# A nanobody against Roseiconus lacunae thioredoxin

A tryptophan just ahead of the Cys-Gly-Pro-Cys redox motif marks the binding site on this target, thioredoxin from Roseiconus lacunae. The binder was a 124-residue nanobody. All structures and binding outcomes here were computed rather than measured.

Target: MKEIGESDFQSVVLDSEGVVLVDFWATWCGPCQRQGPVIDELSTEMGKQFVFAKVDIDQHPNLAYEYGIEALPTLMVFKGGKAVEQLVGMHDADQLRKSLESAAAE

Starting nanobody: QVKLEESGGGSVQTGGSLRLTCAASGRTSGLYPMGWFRQAPGKEREFVSGIDWDGDPTGYADSVKGRFTISRDNAKNTVDLQMNSLKPEDTAIYYCAAIIIWRGENAIRFTFYWGQGTQVTVSS

The two are predicted to dock like this:
Amino acid sequence: MKEIGESDFQSVVLDSEGVVLVDFWATWCGPCQRQGPVIDELSTEMGKQFVFAKVDIDQHPNLAYEYGIEALPTLMVFKGGKAVEQLVGMHDADQLRKSLESAAAE
Amino acid sequence: QVKLEESGGGSVQTGGSLRLTCAASGRTSGLYPMGWFRQAPGKEREFVSGIDWDGDPTGYADSVKGRFTISRDNAKNTVDLQMNSLKPEDTAIYYCAAIIIWRGENAIRFTFYWGQGTQVTVSS
């Protein structure tokens, strides 16, 4: 899973024509530590179809503020540079796969 | 549940100094991270500085490093921003913020509480 921040968020997420999953997280967030491995496994399974990235909100507080992040983990699905879904809290692999495939079909 | 009141704003010439104070009050008196944001006319609100519950600064925006110093007094429930070497570009409404953290099994939630803002104007 690619670690990104303010300097590369534009190119990795907003300039992408495809579907990108962004995991907003922090090191002190217990649920985030359980969410990370799920997304890492999905990125191995689906990484040729979708881009998987994470943002550490302690390192990048302005990104968290810009996207209204009020809970961790928050998973945002982007399609063609636009946020199309926001998933608050932990989600299992089946839920994430459905969200990614739905975004791709739009 | 948390009320934040900013004070210390005003007008000053380039190179001058101001000290902003944020006083926290309310039903919940726990220690929490606090900080300052600012919003210049026609721009989005931006992060200025933050401070952890124990008084350690968590960061400064690049545009204010070396000129601004954040501090807190937990006995008074206040957070101060000392602003030195002020520039016209520092002109903005300055907002105090507090972050209340709610720990759950599925997610960690946090709520931002904001003050009403205090105007800082820096003239040439």

Numbering is sequential along each chain, not by an antibody scheme. At the start, the binder's CDR3 formed backbone hydrogen bonds with target R34, E70, L72 and M90, while its framework lay against target N62 and Y65. Each mutant was built on and compared with the reference, the best design up to that point.

## 1. F110L

Binder F110 lay against target I57 and the I69–L72 loop, sharing a backbone hydrogen bond with E70. With leucine there, predicted binding was weaker. The mutant had no reliable pose. Leucine is also hydrophobic, but may have covered this patch less well than a flat ring.

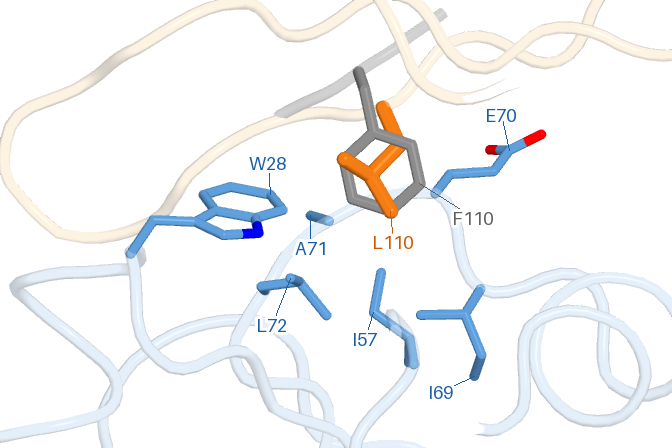
F110L beside target W28, I57 and I69–L72, with the old side chain gray, the new one orange and target residues blue. Each close-up shows one of several predicted models, with close polar atoms joined by dashes; only those that persist from model to model count as bonds in the text.

## 2. I108L

Binder I108 touched target W28, C29 and P31, and its backbone paired with L72. Predicted binding weakened, and the model could not place the mutant confidently. Leucine matches isoleucine in size but branches farther out, so shape may have mattered beside the redox motif.

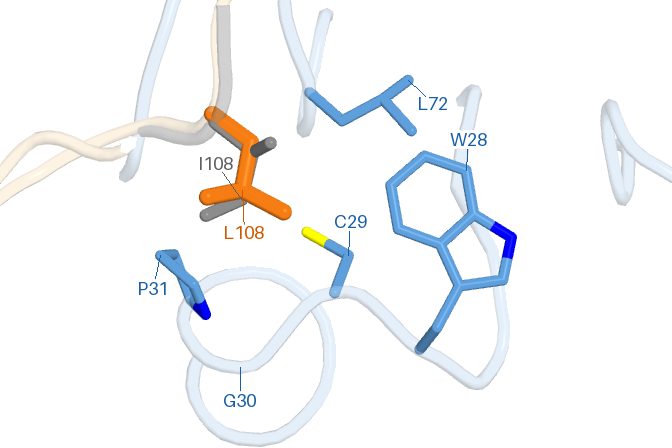
I108L beside target W28–P31 and L72.

## 3. L31D+F112R

Binder L31, in CDR1, had no lasting contact, and F112 only grazed target I69. Predicted binding was essentially unchanged. Binder D31 stayed clear of the target and R112 merely brushed Y65, so neither new charge appeared to find a partner.

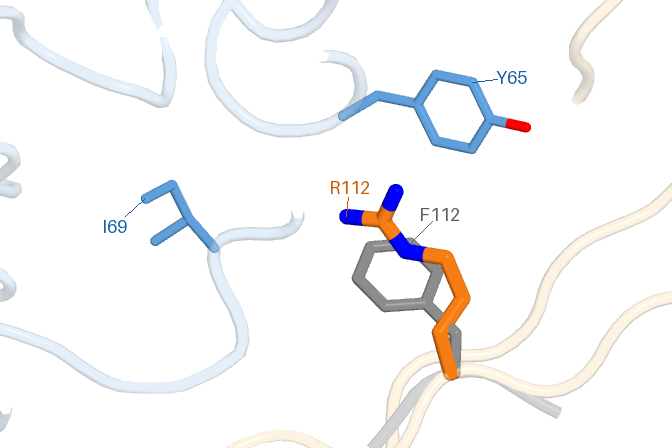
F112R with target Y65 and I69.

## 4. I108R+F110Y

These edits replaced the binder residues lying on target W28, C29 and P31 and on I57 and I69–L72. Predicted binding stayed about the same. The pose was uncertain, however, so no contacts explained the result, and it was thin evidence that either edit fitted.

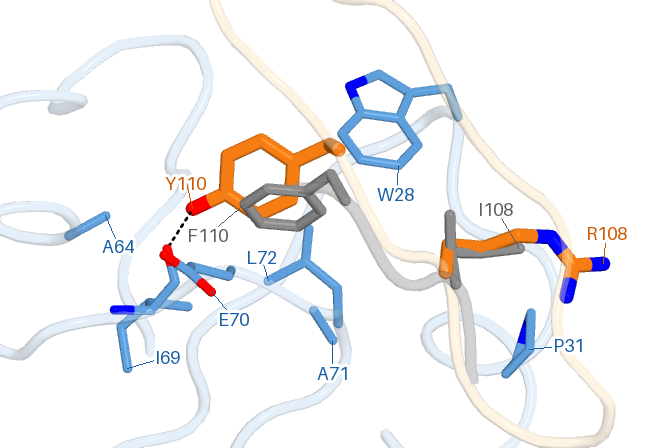
I108R+F110Y among target W28, P31, A64 and I69–L72.

## 5. N106T

Binder N106 rested on target G89 and M90, hydrogen bonding to the M90 backbone through both its main chain and its side chain. The edit left predicted binding about level. Threonine kept only the main-chain bond, suggesting that the asparagine side chain added little in this pose.

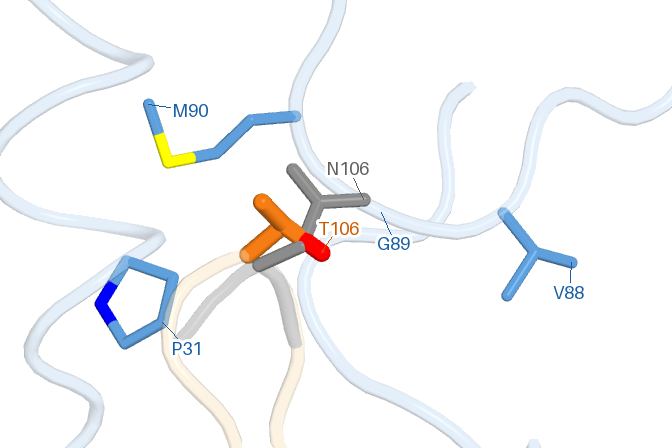
N106T near target P31 and V88–M90.

## 6. F110D

Aspartate replaced the binder ring that covered target I57 and I69–L72. The mutant was predicted to bind more weakly. No dependable pose emerged, but a carboxylate would probably be costly to bury on a largely nonpolar patch next to acidic E70.

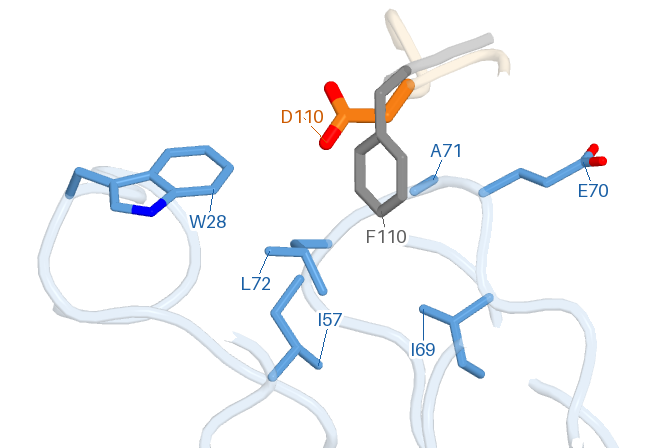
F110D laid onto the earlier design's pose, with target W28, I57 and I69–L72.

## 7. F110H

Histidine took the same binder position, over target I57 and I69–L72. Predicted binding was weaker and the placement unresolved. A ring alone was evidently not enough, perhaps because imidazole is more polar than phenyl.

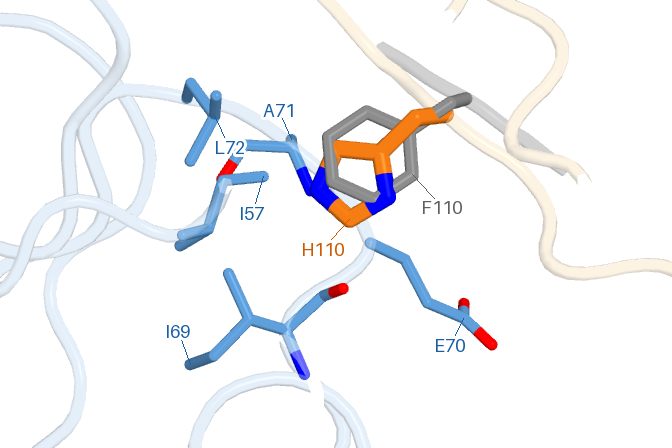
F110H beside target I57 and I69–L72.

## 8. R109E

Binder R109 leaned on target A71. Reversing its charge weakened predicted binding. The pose became unreliable, and repulsion from neighbouring target E70 was a plausible cause.

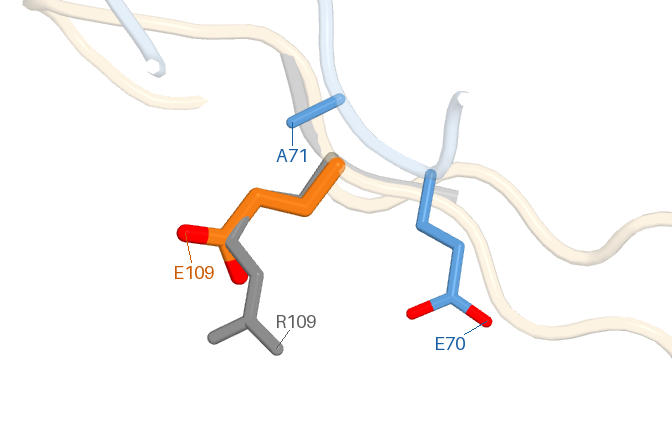
R109E with target E70 and A71.

## 9. N106D+A107V+F110G

Binder N106 bonded to target M90, A107 skimmed P31, L72 and G89, and F110 covered I57 and I69–L72. Together the edits gave weaker predicted binding and no trustworthy pose. Glycine removed the ring and probably loosened the loop, although the other edits may have contributed.

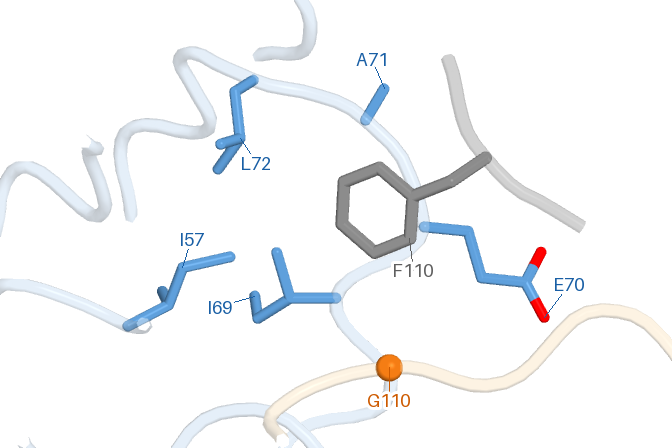
F110G laid onto the earlier design's pose, with target I57 and I69–L72.

## 10. W102R+E105Y+R109W

Binder W102 had no persistent contact, E105 made a backbone hydrogen bond to target R34, and R109 touched A71. Predicted binding was stronger, and this mutant became the reference.

Binder Y105 kept the bond and added packing against target R34 and M90, while N106 stopped packing on M90. Binder W109 lay on A71, and R102 remained off the interface. The aromatic rings may have buried more nonpolar surface, but no edit was tested alone.

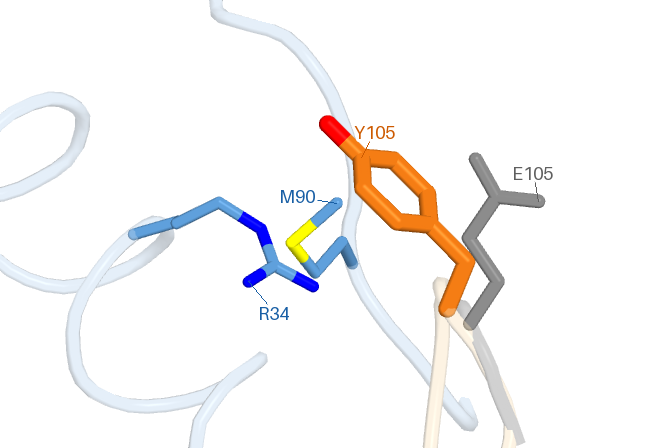
E105Y with target R34 and M90.

## 11. W109Y+F110V+F112L

In the new reference, binder W109 touched target A71, F110 lay along E70–L72, and F112 grazed I69. Predicted binding hardly moved, so the reference stayed.

Binder Y109 still met A71, and L112 brushed Y65. Binder V110 packed only on E70 but kept its backbone bond there. In this combination, that pairing may have been enough without a ring at 110.

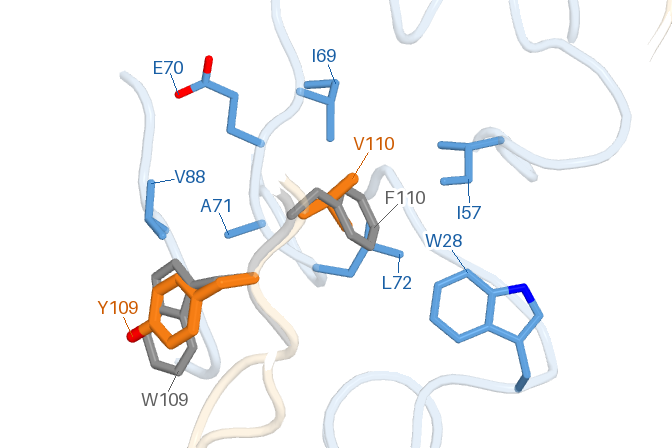
W109Y+F110V among target W28, I57, I69–L72 and V88.

## 12. A107V+F112R

Binder A107 lightly touched target P31, L72, P73 and G89, and F112 barely reached I69. Predicted binding became much stronger, and both edits passed into the reference.

The pose shifted. Binder V107 packed on target G89, while R112 formed a salt bridge with D58, hydrogen bonded to the I57 backbone and lay against P61. Binder P33, F37 and F47 gained contacts with target W28, P61 and Q59 respectively, and Y105 left R34.

Valine probably filled the space beside a glycine as arginine found an acidic partner. Both edits had appeared in earlier mutants without a gain, so the benefit seemed to depend on their pairing or on the surrounding sequence.

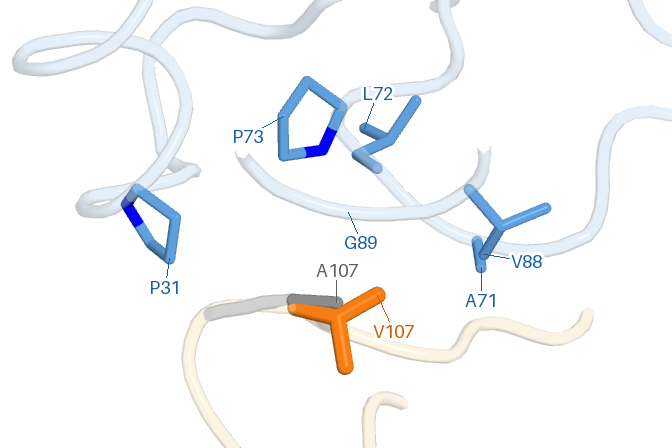
A107V among target P31, A71–P73, V88 and G89.

## 13. N106R+V107R+F110I

Binder N106 now bonded to target R34 and M90, V107 sat on G89, and F110 spanned W28, I57 and I69–L72. The mutant's predicted binding was far weaker, with no credible pose. The arginines may have crowded the site and repelled target R34, but their effect could not be separated from that of F110I.

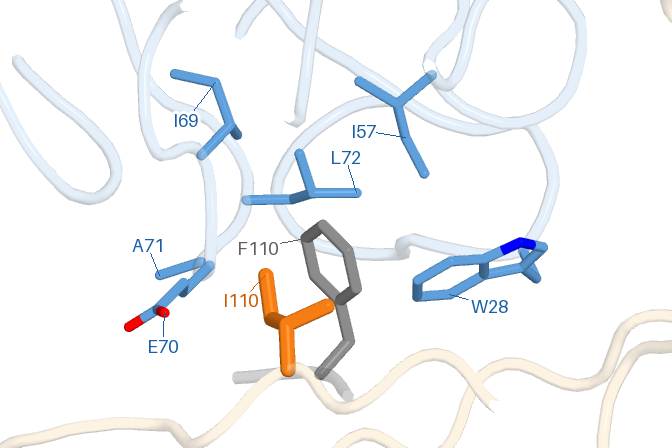
F110I laid onto the earlier design's pose, with target W28, I57 and I69–L72.

## 14. I108M

Binder I108 packed on target C29 and P31 and paired its backbone with L72. Methionine made predicted binding weaker.

It kept those contacts and also reached W28, and binder Y105 regained its bond to R34. However, binder F47 left Q59, and N106 and R112 lost their hydrogen bonds to R34 and I57. The longer, more flexible side chain may have seated the loop less well.

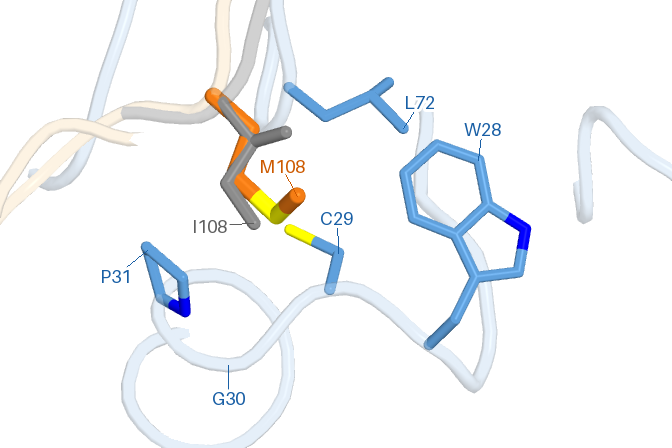
I108M beside target W28–P31 and L72.

## 15. P33I+W109R

Binder P33, in CDR1, touched target W28, and W109 lay on A71. Predicted binding came out weaker.

Binder I33 still met W28, but R109 only skimmed E70, A71 and V88. Binder F47, N106 and R112 lost the same contacts as in mutant 14. Poorer packing at 109 was a likely contributor, though removing the proline could also have altered CDR1.

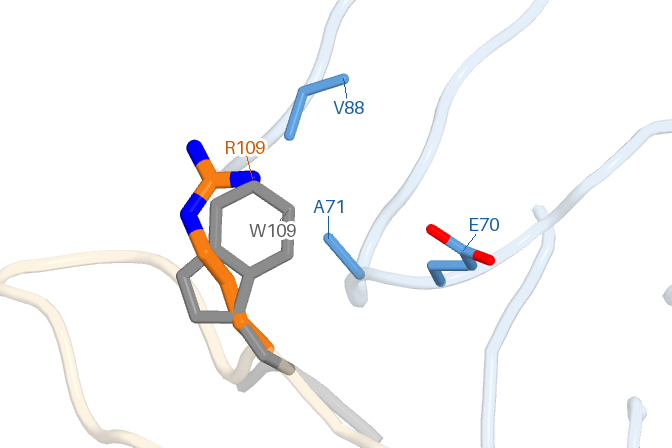
W109R near target E70, A71 and V88.

## 16. I99T

Binder I99, at the base of CDR3, packed against target W28. The edit strengthened predicted binding and was kept.

Threonine still touched W28, and binder E44 gained a hydrogen bond to target N62. Binder R112 lost its bond to the I57 backbone, and W114 left P61. A smaller side chain may have let the nanobody settle differently, but the contacts offered no clear explanation.

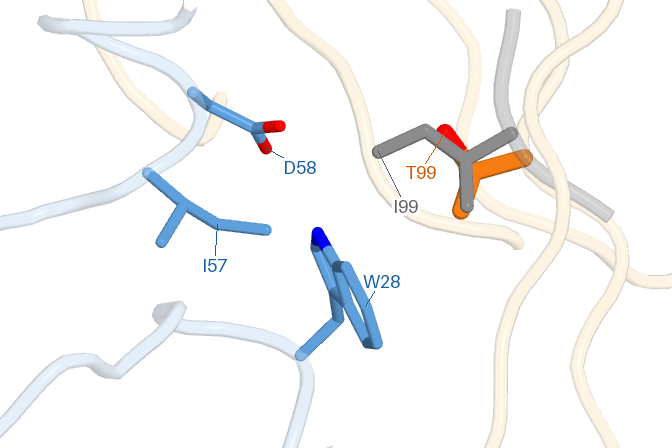
I99T near target W28, I57 and D58.

## The final design and what the target wants

Mutant 16 was the best overall, carrying I99T+W102R+E105Y+A107V+R109W+F112R. Its interface was confidently modelled, and its predicted binding was much stronger than that of the starting nanobody.

Final nanobody: QVKLEESGGGSVQTGGSLRLTCAASGRTSGLYPMGWFRQAPGKEREFVSGIDWDGDPTGYADSVKGRFTISRDNAKNTVDLQMNSLKPEDTAIYYCAATIIRRGYNVIWFTRYWGQGTQVTVSS

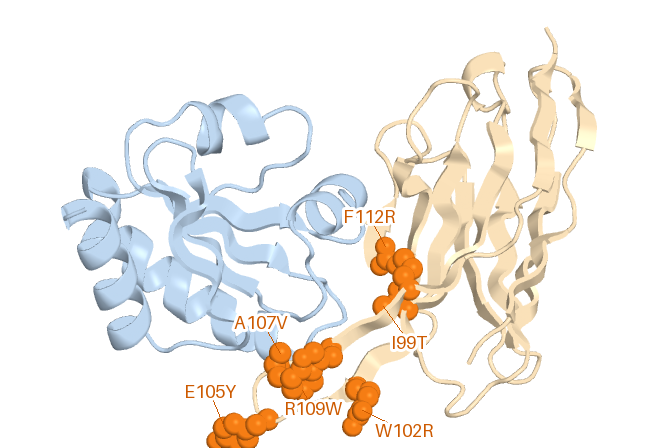
The final complex, with the target pale blue, the binder pale orange and side chains that differ from the start as orange spheres.

The predictions favored a CDR3 whose backbone paired with target M90, L72 and E70 through binder positions 106, 108 and 110. Along that stretch they favored valine at 107 against G89, isoleucine at 108 against C29 and P31, and an aromatic at 109 on A71. Phenylalanine at 110, over I57 and I69–L72, was the best-supported choice, although tyrosine and valine were tolerated in combinations.

Target W28 ended up surrounded by binder P33, W53, T99, I101 and F110, with threonine preferred to isoleucine at 99. Arginine at 112 suited target D58 once the pose brought them together. Framework F37 and F47 covered target D58, Q59 and P61, while binder E44 bonded to N62 despite lying near like-charged E6.

The predictions disfavored acids at 109 or 110, leucine or histidine at 110, and leucine or methionine at 108. Arginines at 106 and 107 were also suspect, though they were only tried together and alongside F110I.